The starting design was a 94-residue helical minibinder directed at bacterial uL30, a protein of the large ribosomal subunit.

Target sequence: MADKQVRVTQVKSSIGSKPKAKGTLRALGLGRIGKTHVLPDTRDVRGMINRVPHLIEVEEIVEGQNG

Starting design: SKKKLKKAFKKLKKILKRVLRLVKKGKLTKKRQKKIFRELKEILKILKDEEGEDYEEFETEGYFKDKNLSEKKRIKFAILEIKEIKKYIEEKVQ

The predicted pose of the binder on its target:
């Protein structure tokens, strides 16, 4: 069964961002430019992404067929 | 105070220039990376004290030692981050 995932990559610095935005980046497993993290594509994860869309890039990943 | 921020801005400009020169010459050794990291932490402490900017992402050796990335990418990302910190301070000192 395919699991939906997203890869989030930080592409802009969090310098000058509000504390909540910095906390959201940490919850996504990020914090500095170039960090990347794979997470389940859930409503909670999408909510976090939507708080910091200007700082990250999102790539949708569907695990392939049973390999 | 703007005086402390202007001093931090000037120091950060010198750090960026030195990092770029050392990278171009292939002389950005681990010892020099640690020194640069310490100087950056001093600047970030000034930002915390003067602007309330709590930017903890440089508390590790991470930019110059992140084993999950190639050395070239680690240096590239560190330079991008330094440039963004410089821009932030510049806006504060006008």
């Amino acid at each position: 069964m395919a699991d939906k995932q997203v890869r989030v990559t930080q592409v802009k610095s969090s310098i000058g961002s509000k504390p909540k935005a910095k906390g959201t980046l940490r919850a996504l497993g990020l914090g500095r430019i170039g960090k990347t993290h794979v997470l389940p594509d859930t409503r909670d994860v999408r909510g976090m992404i939507n708080r910091v869309p200007h700082l990250i890039e999102v790539e949708e990943i569907v695990e392939g067929q049973n390999g | 105070s703007k005086k402390k921020l202007k001093k931090a801005f000037k120091k950060l400009k010198k750090i960026l220039k030195r990092v770029l020169r050392l990278v171009k010459k292939g002389k950005l050794t681990k010892k020099r990376q640690k020194k640069i990291f310490r100087e950056l932490k001093e600047i970030l402490k000034i930002l915390k004290d003067e602007e309330g900017e709590d930017y903890e992402e440089f508390e590790t050796e991470g930019y110059f030692k992140d084993k999950n990335l190639s050395e070239k990418k680690r240096i590239k990302f560190a330079i991008l981050e330094i440039k963004e910190i410089k821009k932030y301070i510049e806006e504060k000192v006008q």

All structures and binding effects described here were predicted by computation, and none was measured.

The binder met the target with its third and fourth helices and nearby loops, covering mainly two target loops. At the first, binder Glu53 lay against target Ile15, hydrogen-bonded to the Gly16 backbone and formed a salt bridge with Lys22, which also bonded to the backbone of binder Asp54. Binder Tyr55, Glu84, Ile85 and Tyr88 gathered around the target stretch from Ser13 to Gly16. At the second loop, binder Glu57, Tyr63 and Asp66 surrounded target Arg32, while binder Phe77 and Leu80 covered target Ile33. Binder Glu81 spanned the loops, hydrogen-bonding to target Ser13 and the Ile33 backbone. This design was the initial reference, the best so far on which each variant was built and against which it was judged.

With E57Y/Y63E engineered into the binder, the target was predicted to find it a looser partner. In the third helix, Glu57 had rested against target Gly31 and Arg32, and Tyr63 against Arg32. The variant could not be placed reliably on the target, so its new contacts were unknown. Losing either an acid or an aromatic ring beside the arginine could have been costly, but the two effects could not be separated.

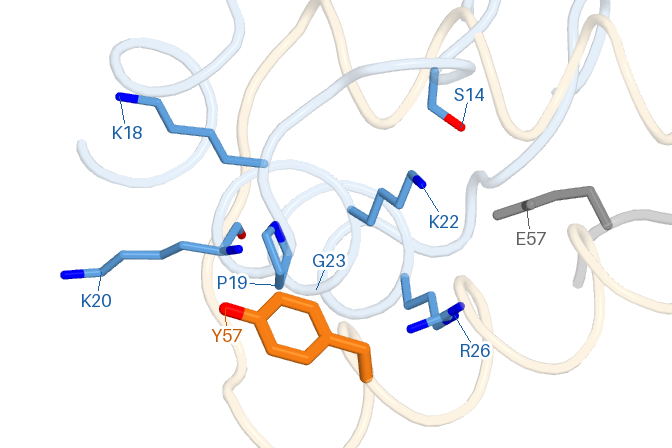
The E57Y replacement, overlaid on the earlier design's pose, with the old side chain gray, the new one orange and target residues including Ser14, Lys22 and Arg26 blue. Each close-up shows one of several predicted models, with close polar atoms joined by dashes; the text counts only contacts that most of the models share.

Relative to the reference, E57K made the design a poorer binder in the prediction. The glutamate had touched target Gly31 and Arg32, and no dependable pose emerged with lysine there. Charge repulsion was a plausible cause, since the replacement put a positive side chain beside a target arginine.

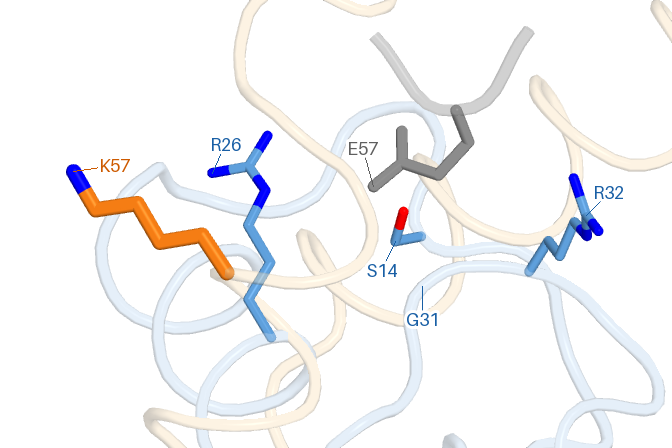
The E57K replacement, overlaid on the earlier design's pose, with target Ser14, Arg26, Gly31 and Arg32.

As a variant of the reference, E81L/Y88I was computed to be a far weaker binder. Both positions lay in the fourth helix, where Glu81 had hydrogen-bonded to target Ser13 and the Ile33 backbone, and Tyr88 had covered target Ile15 and Gly16. Leucine has no side-chain group for such bonds, and isoleucine lacks the reach of tyrosine. Either loss may have mattered, though the variant's placement was too uncertain to show which.

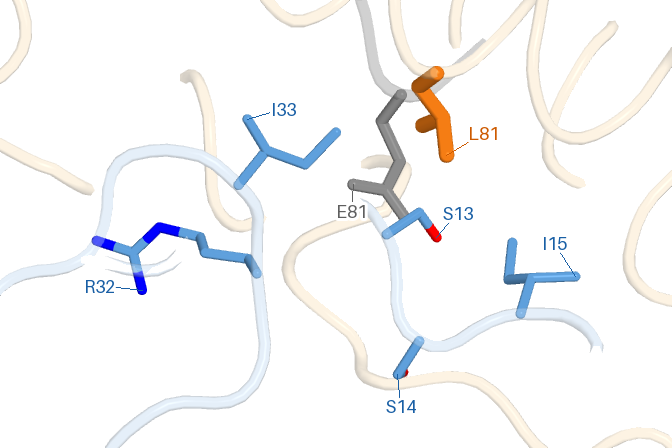
The E81L replacement with target Ser13, Ser14, Ile15, Arg32 and Ile33.

The target was expected to hold a binder carrying E57Y/Y63A more loosely. The contacts of binder Glu57 and Tyr63 with target Arg32 again gave way to an unresolved pose. Since alanine and glutamate at position 63 both fared poorly alongside Tyr57, the added charge in the earlier pair was unlikely to be the whole explanation. The starting design remained the reference.

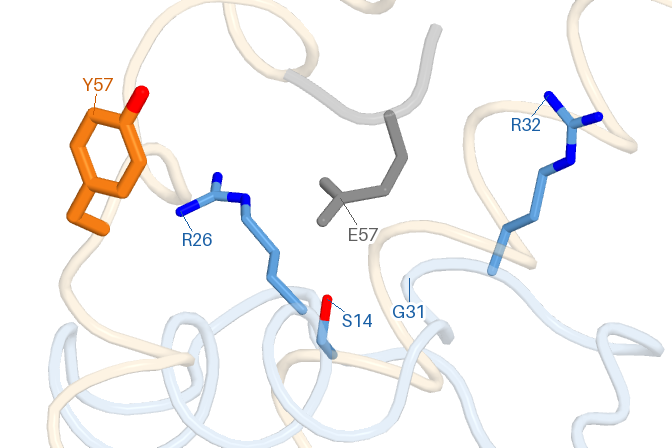
The E57Y replacement from E57Y/Y63A, overlaid on the earlier design's pose, with target Ser14, Arg26, Gly31 and Arg32.

Compared with the reference, E81H gave a better predicted binder, and it was carried forward. Histidine kept the hydrogen bond to target Ser13 but gave up the glutamate's contacts with Ile33. Elsewhere, binder Glu59 took over from Glu57 against target Gly31, binder Asp66 settled against target Arg32, and binder Tyr55 lost its hydrogen bond to Ser13. The benefit may have come from a polar ring that satisfied the serine while letting the third helix sit differently.

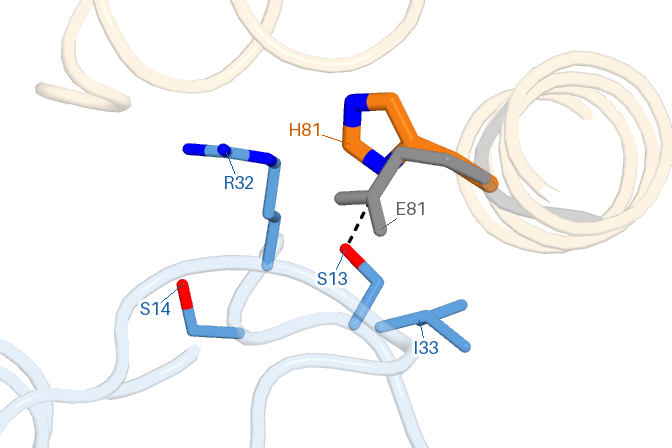
The E81H replacement with target Ser13, Ser14, Arg32 and Ile33.

Built on this new reference, Y55N/Y63W was modelled as a much weaker binder. Loop residue Tyr55 had lain against target Ser14 and Ile15 and hydrogen-bonded to the Gly31 backbone. Binder Tyr63 had covered target Arg32 and Ile33 and bonded to the Ile33 backbone. No trustworthy pose was found for the variant. Asparagine offers much less packing surface, and tryptophan is bulkier and lacks the hydroxyl, so either could have spoiled the fit.

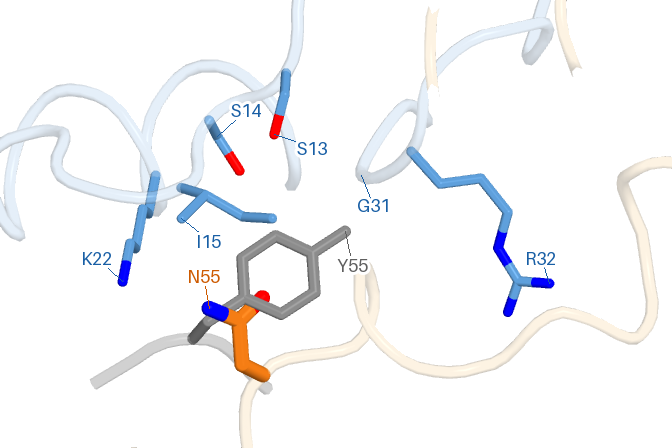
The Y55N replacement with target Ser13, Ser14, Ile15, Lys22, Gly31 and Arg32.

With G62Y/Y88M introduced, the target was predicted to find the binder a far looser partner. Gly62 in the third helix had only grazed target Arg32, while binder Tyr88 had rested on target Ile15 and Gly16. The new side chains could not be located with confidence. Crowding near the arginine and loss of a flat ring over the other loop were both reasonable explanations.

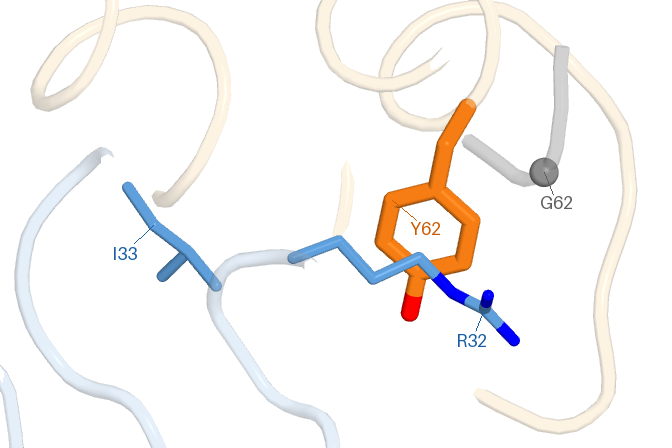
The G62Y replacement with target Arg32 and Ile33.

Relative to the reference, K65T improved predicted binding, and it was kept alongside E81H. Neither lysine nor threonine at this position, at the end of the third helix, made a lasting contact with the target. The contacts did not explain the gain.

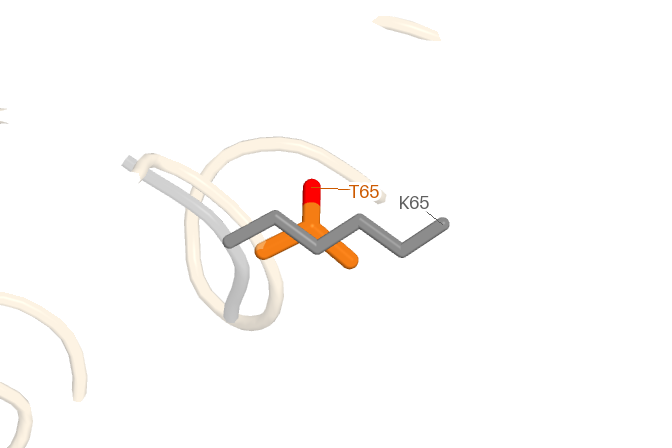
The K65T replacement, with no target residue near enough to be drawn.

As a variant of that reference, H81F was a weaker binder by computation. Phenylalanine still leaned on target Ser13, as histidine did in the reference, but the hydrogen bond was gone. This suggested that an aromatic ring alone was insufficient and that the serine favored a polar partner.

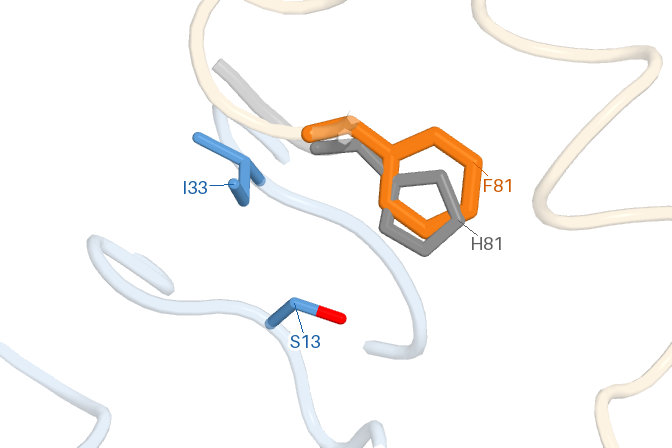
The H81F replacement with target Ser13 and Ile33.

When H81E restored the original glutamate, the target was expected to find the binder a looser partner. Glutamate kept the hydrogen bond to target Ser13 and added packing against Ile33, yet binder Glu59 lost its contact with target Gly31 and its salt bridge to Arg32. A bond to the serine thus did not account for all of histidine's advantage, which appeared also to involve how Glu59 was seated.

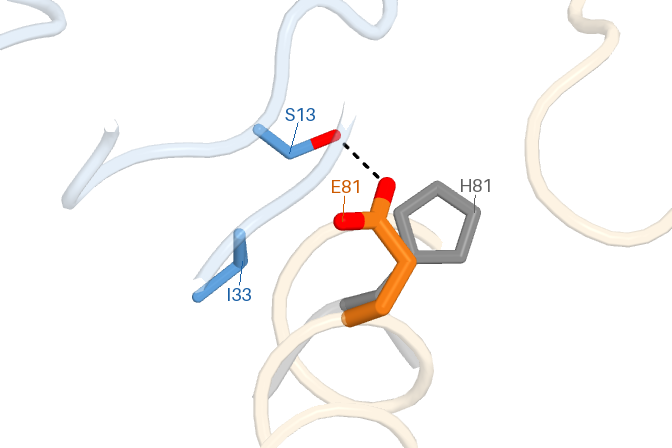
The H81E replacement with target Ser13 and Ile33.

Against the reference, K6R made the design a poorer predicted binder. The position lay in the first helix, and neither side chain engaged the target consistently. The charge was unchanged, and the contacts offered no reason for the loss.

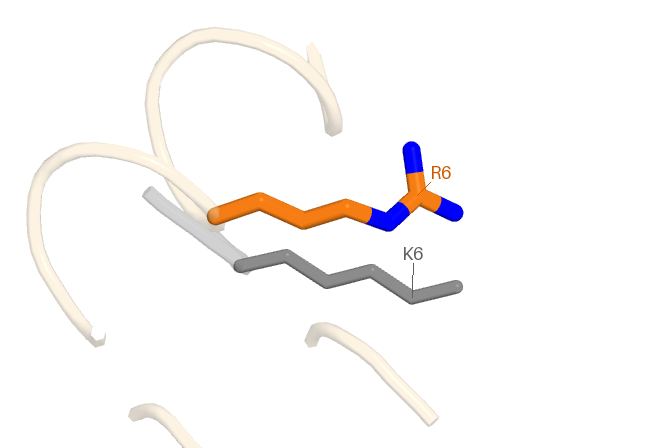
The K6R replacement, with no target residue close enough to appear.

The F77Y variant was computed to bind about as well as the reference, and it was not adopted. In the fourth helix, tyrosine covered target Ile33 and Gly34 just as phenylalanine had. The shared ring seemed to supply what this patch needed, with the hydroxyl adding no evident benefit or cost.

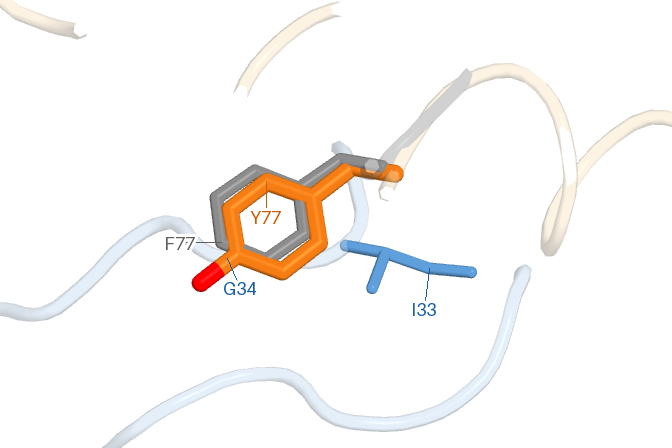
The F77Y replacement with target Ile33 and Gly34.

With E53D in the binder, the target was predicted to hold it far more loosely. Aspartate preserved this loop position's hydrogen bond to the target Gly16 backbone and its salt bridge to Lys22, but no longer lay against Ile15. Binder Glu59 also lost its salt bridge to target Arg32. Length evidently mattered even with charge conserved, perhaps because the shorter side chain kept its polar partners only by shifting the binder.

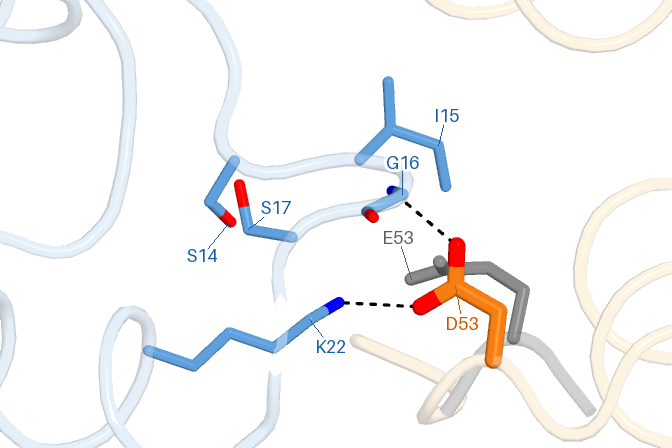
The E53D replacement with target Ser14, Ile15, Gly16, Ser17 and Lys22.

Relative to the reference, G62Q produced a much poorer binder in the model. Glutamine pressed against target Arg32, which glycine had hardly reached. Binder Glu59 then packed against that arginine but lost its salt bridge to it, and binder Ile85 came away from target Ile15. Added bulk at position 62 probably displaced more useful interactions, a reading also consistent with G62Y/Y88M.

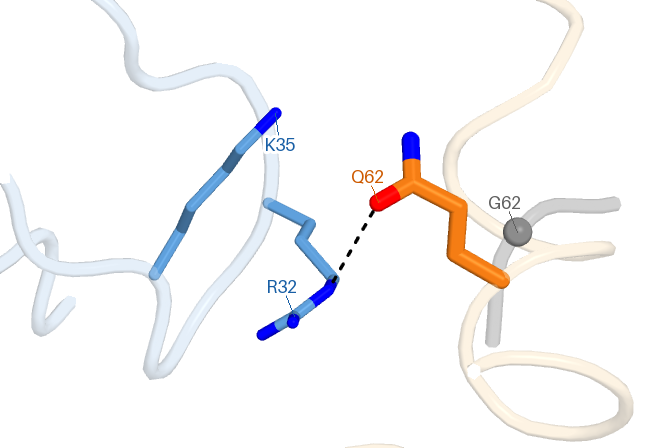
The G62Q replacement with target Arg32 and Lys35.

As a variant of the reference, T60L/E84A was a stronger predicted binder, and both replacements were carried forward. Position 60 in the third helix had no persistent target contact before or after. In the fourth helix, Glu84 had rested against target Ser13, whereas alanine only brushed Ser13 and Ile15. Leucine and alanine both favor helices, and the smaller residue may have eased the fit near the serine, but the contacts showed no clear cause and neither replacement was tested alone.

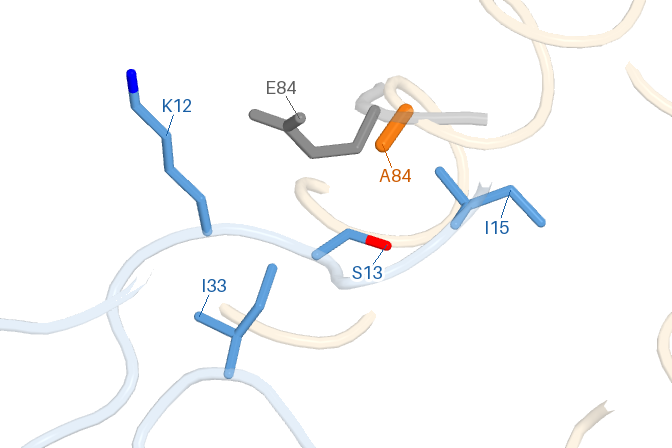
The E84A replacement with target Lys12, Ser13, Ile15 and Ile33.

Once E59W was engineered into that reference, the target was expected to find it a far looser partner. Tryptophan retained the third helix's contact with target Gly31 but lost the glutamate's salt bridges to Arg32 and Lys35. A large neutral ring was apparently no substitute for a negative charge at this basic patch.

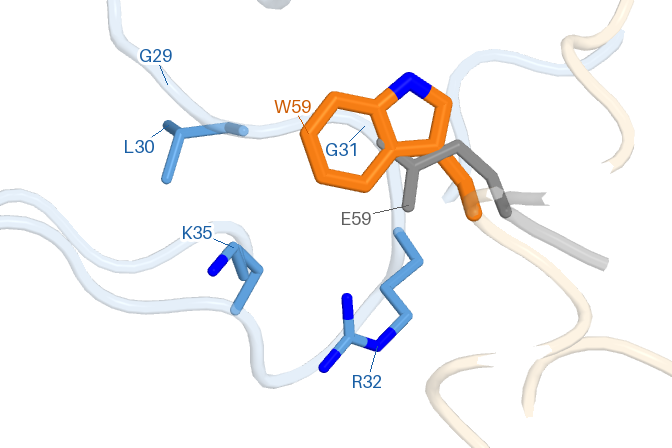
The E59W replacement with target Gly29, Leu30, Gly31, Arg32 and Lys35.

The best design overall was the starting sequence with T60L/K65T/E81H/E84A. It was predicted to bind far better than the start, and its interface was modelled with confidence.

Final design: SKKKLKKAFKKLKKILKRVLRLVKKGKLTKKRQKKIFRELKEILKILKDEEGEDYEEFELEGYFTDKNLSEKKRIKFAILHIKAIKKYIEEKVQ

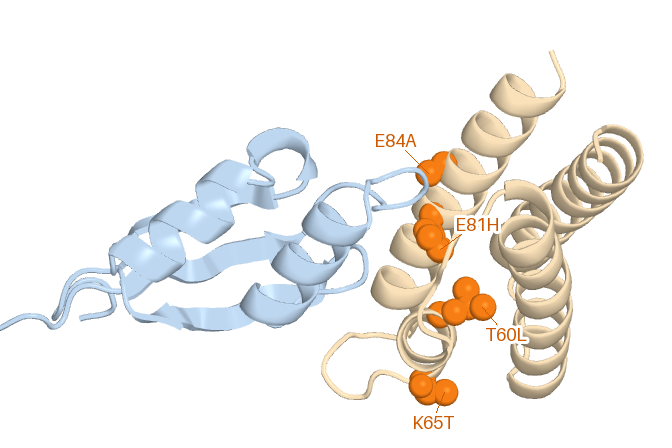
The whole final complex, with the target pale blue, the binder pale orange and the side chains of T60L/K65T/E81H/E84A as orange spheres.

The predictions favored a binder that met the target's basic residues with acids. In the final design, binder Glu53 paired with target Lys22, Glu56 with Arg26, Glu59 with Arg32 and Lys35, and Asp66 with Arg32. Position 53 did better with the full length of glutamate, and every variant seen to lose the bridge from Glu59 to Arg32 fared worse. Nonpolar and aromatic side chains covered the target's isoleucines, with binder Ile85 and Tyr88 on Ile15, and binder Tyr63, Phe77 and Leu80 on Ile33. Tyr63 also bonded to the Ile33 backbone, and tyrosine served about as well as phenylalanine at position 77. Facing target Ser13, histidine was the best residue tried at binder position 81. Thr65 and the Leu60 and Ala84 pair were favored for reasons the contacts left open.

The predictions disfavored lysine at binder position 57, arginine at 6, a shorter acid at 53, tryptophan in place of the acid at 59, and added bulk at Gly62. Variants that replaced Tyr55, Tyr63 or Tyr88 also lost ground, although always with another replacement present. Overall, they favored well-placed acids, covered isoleucines, a polar ring at target Ser13 and room left around target Arg32.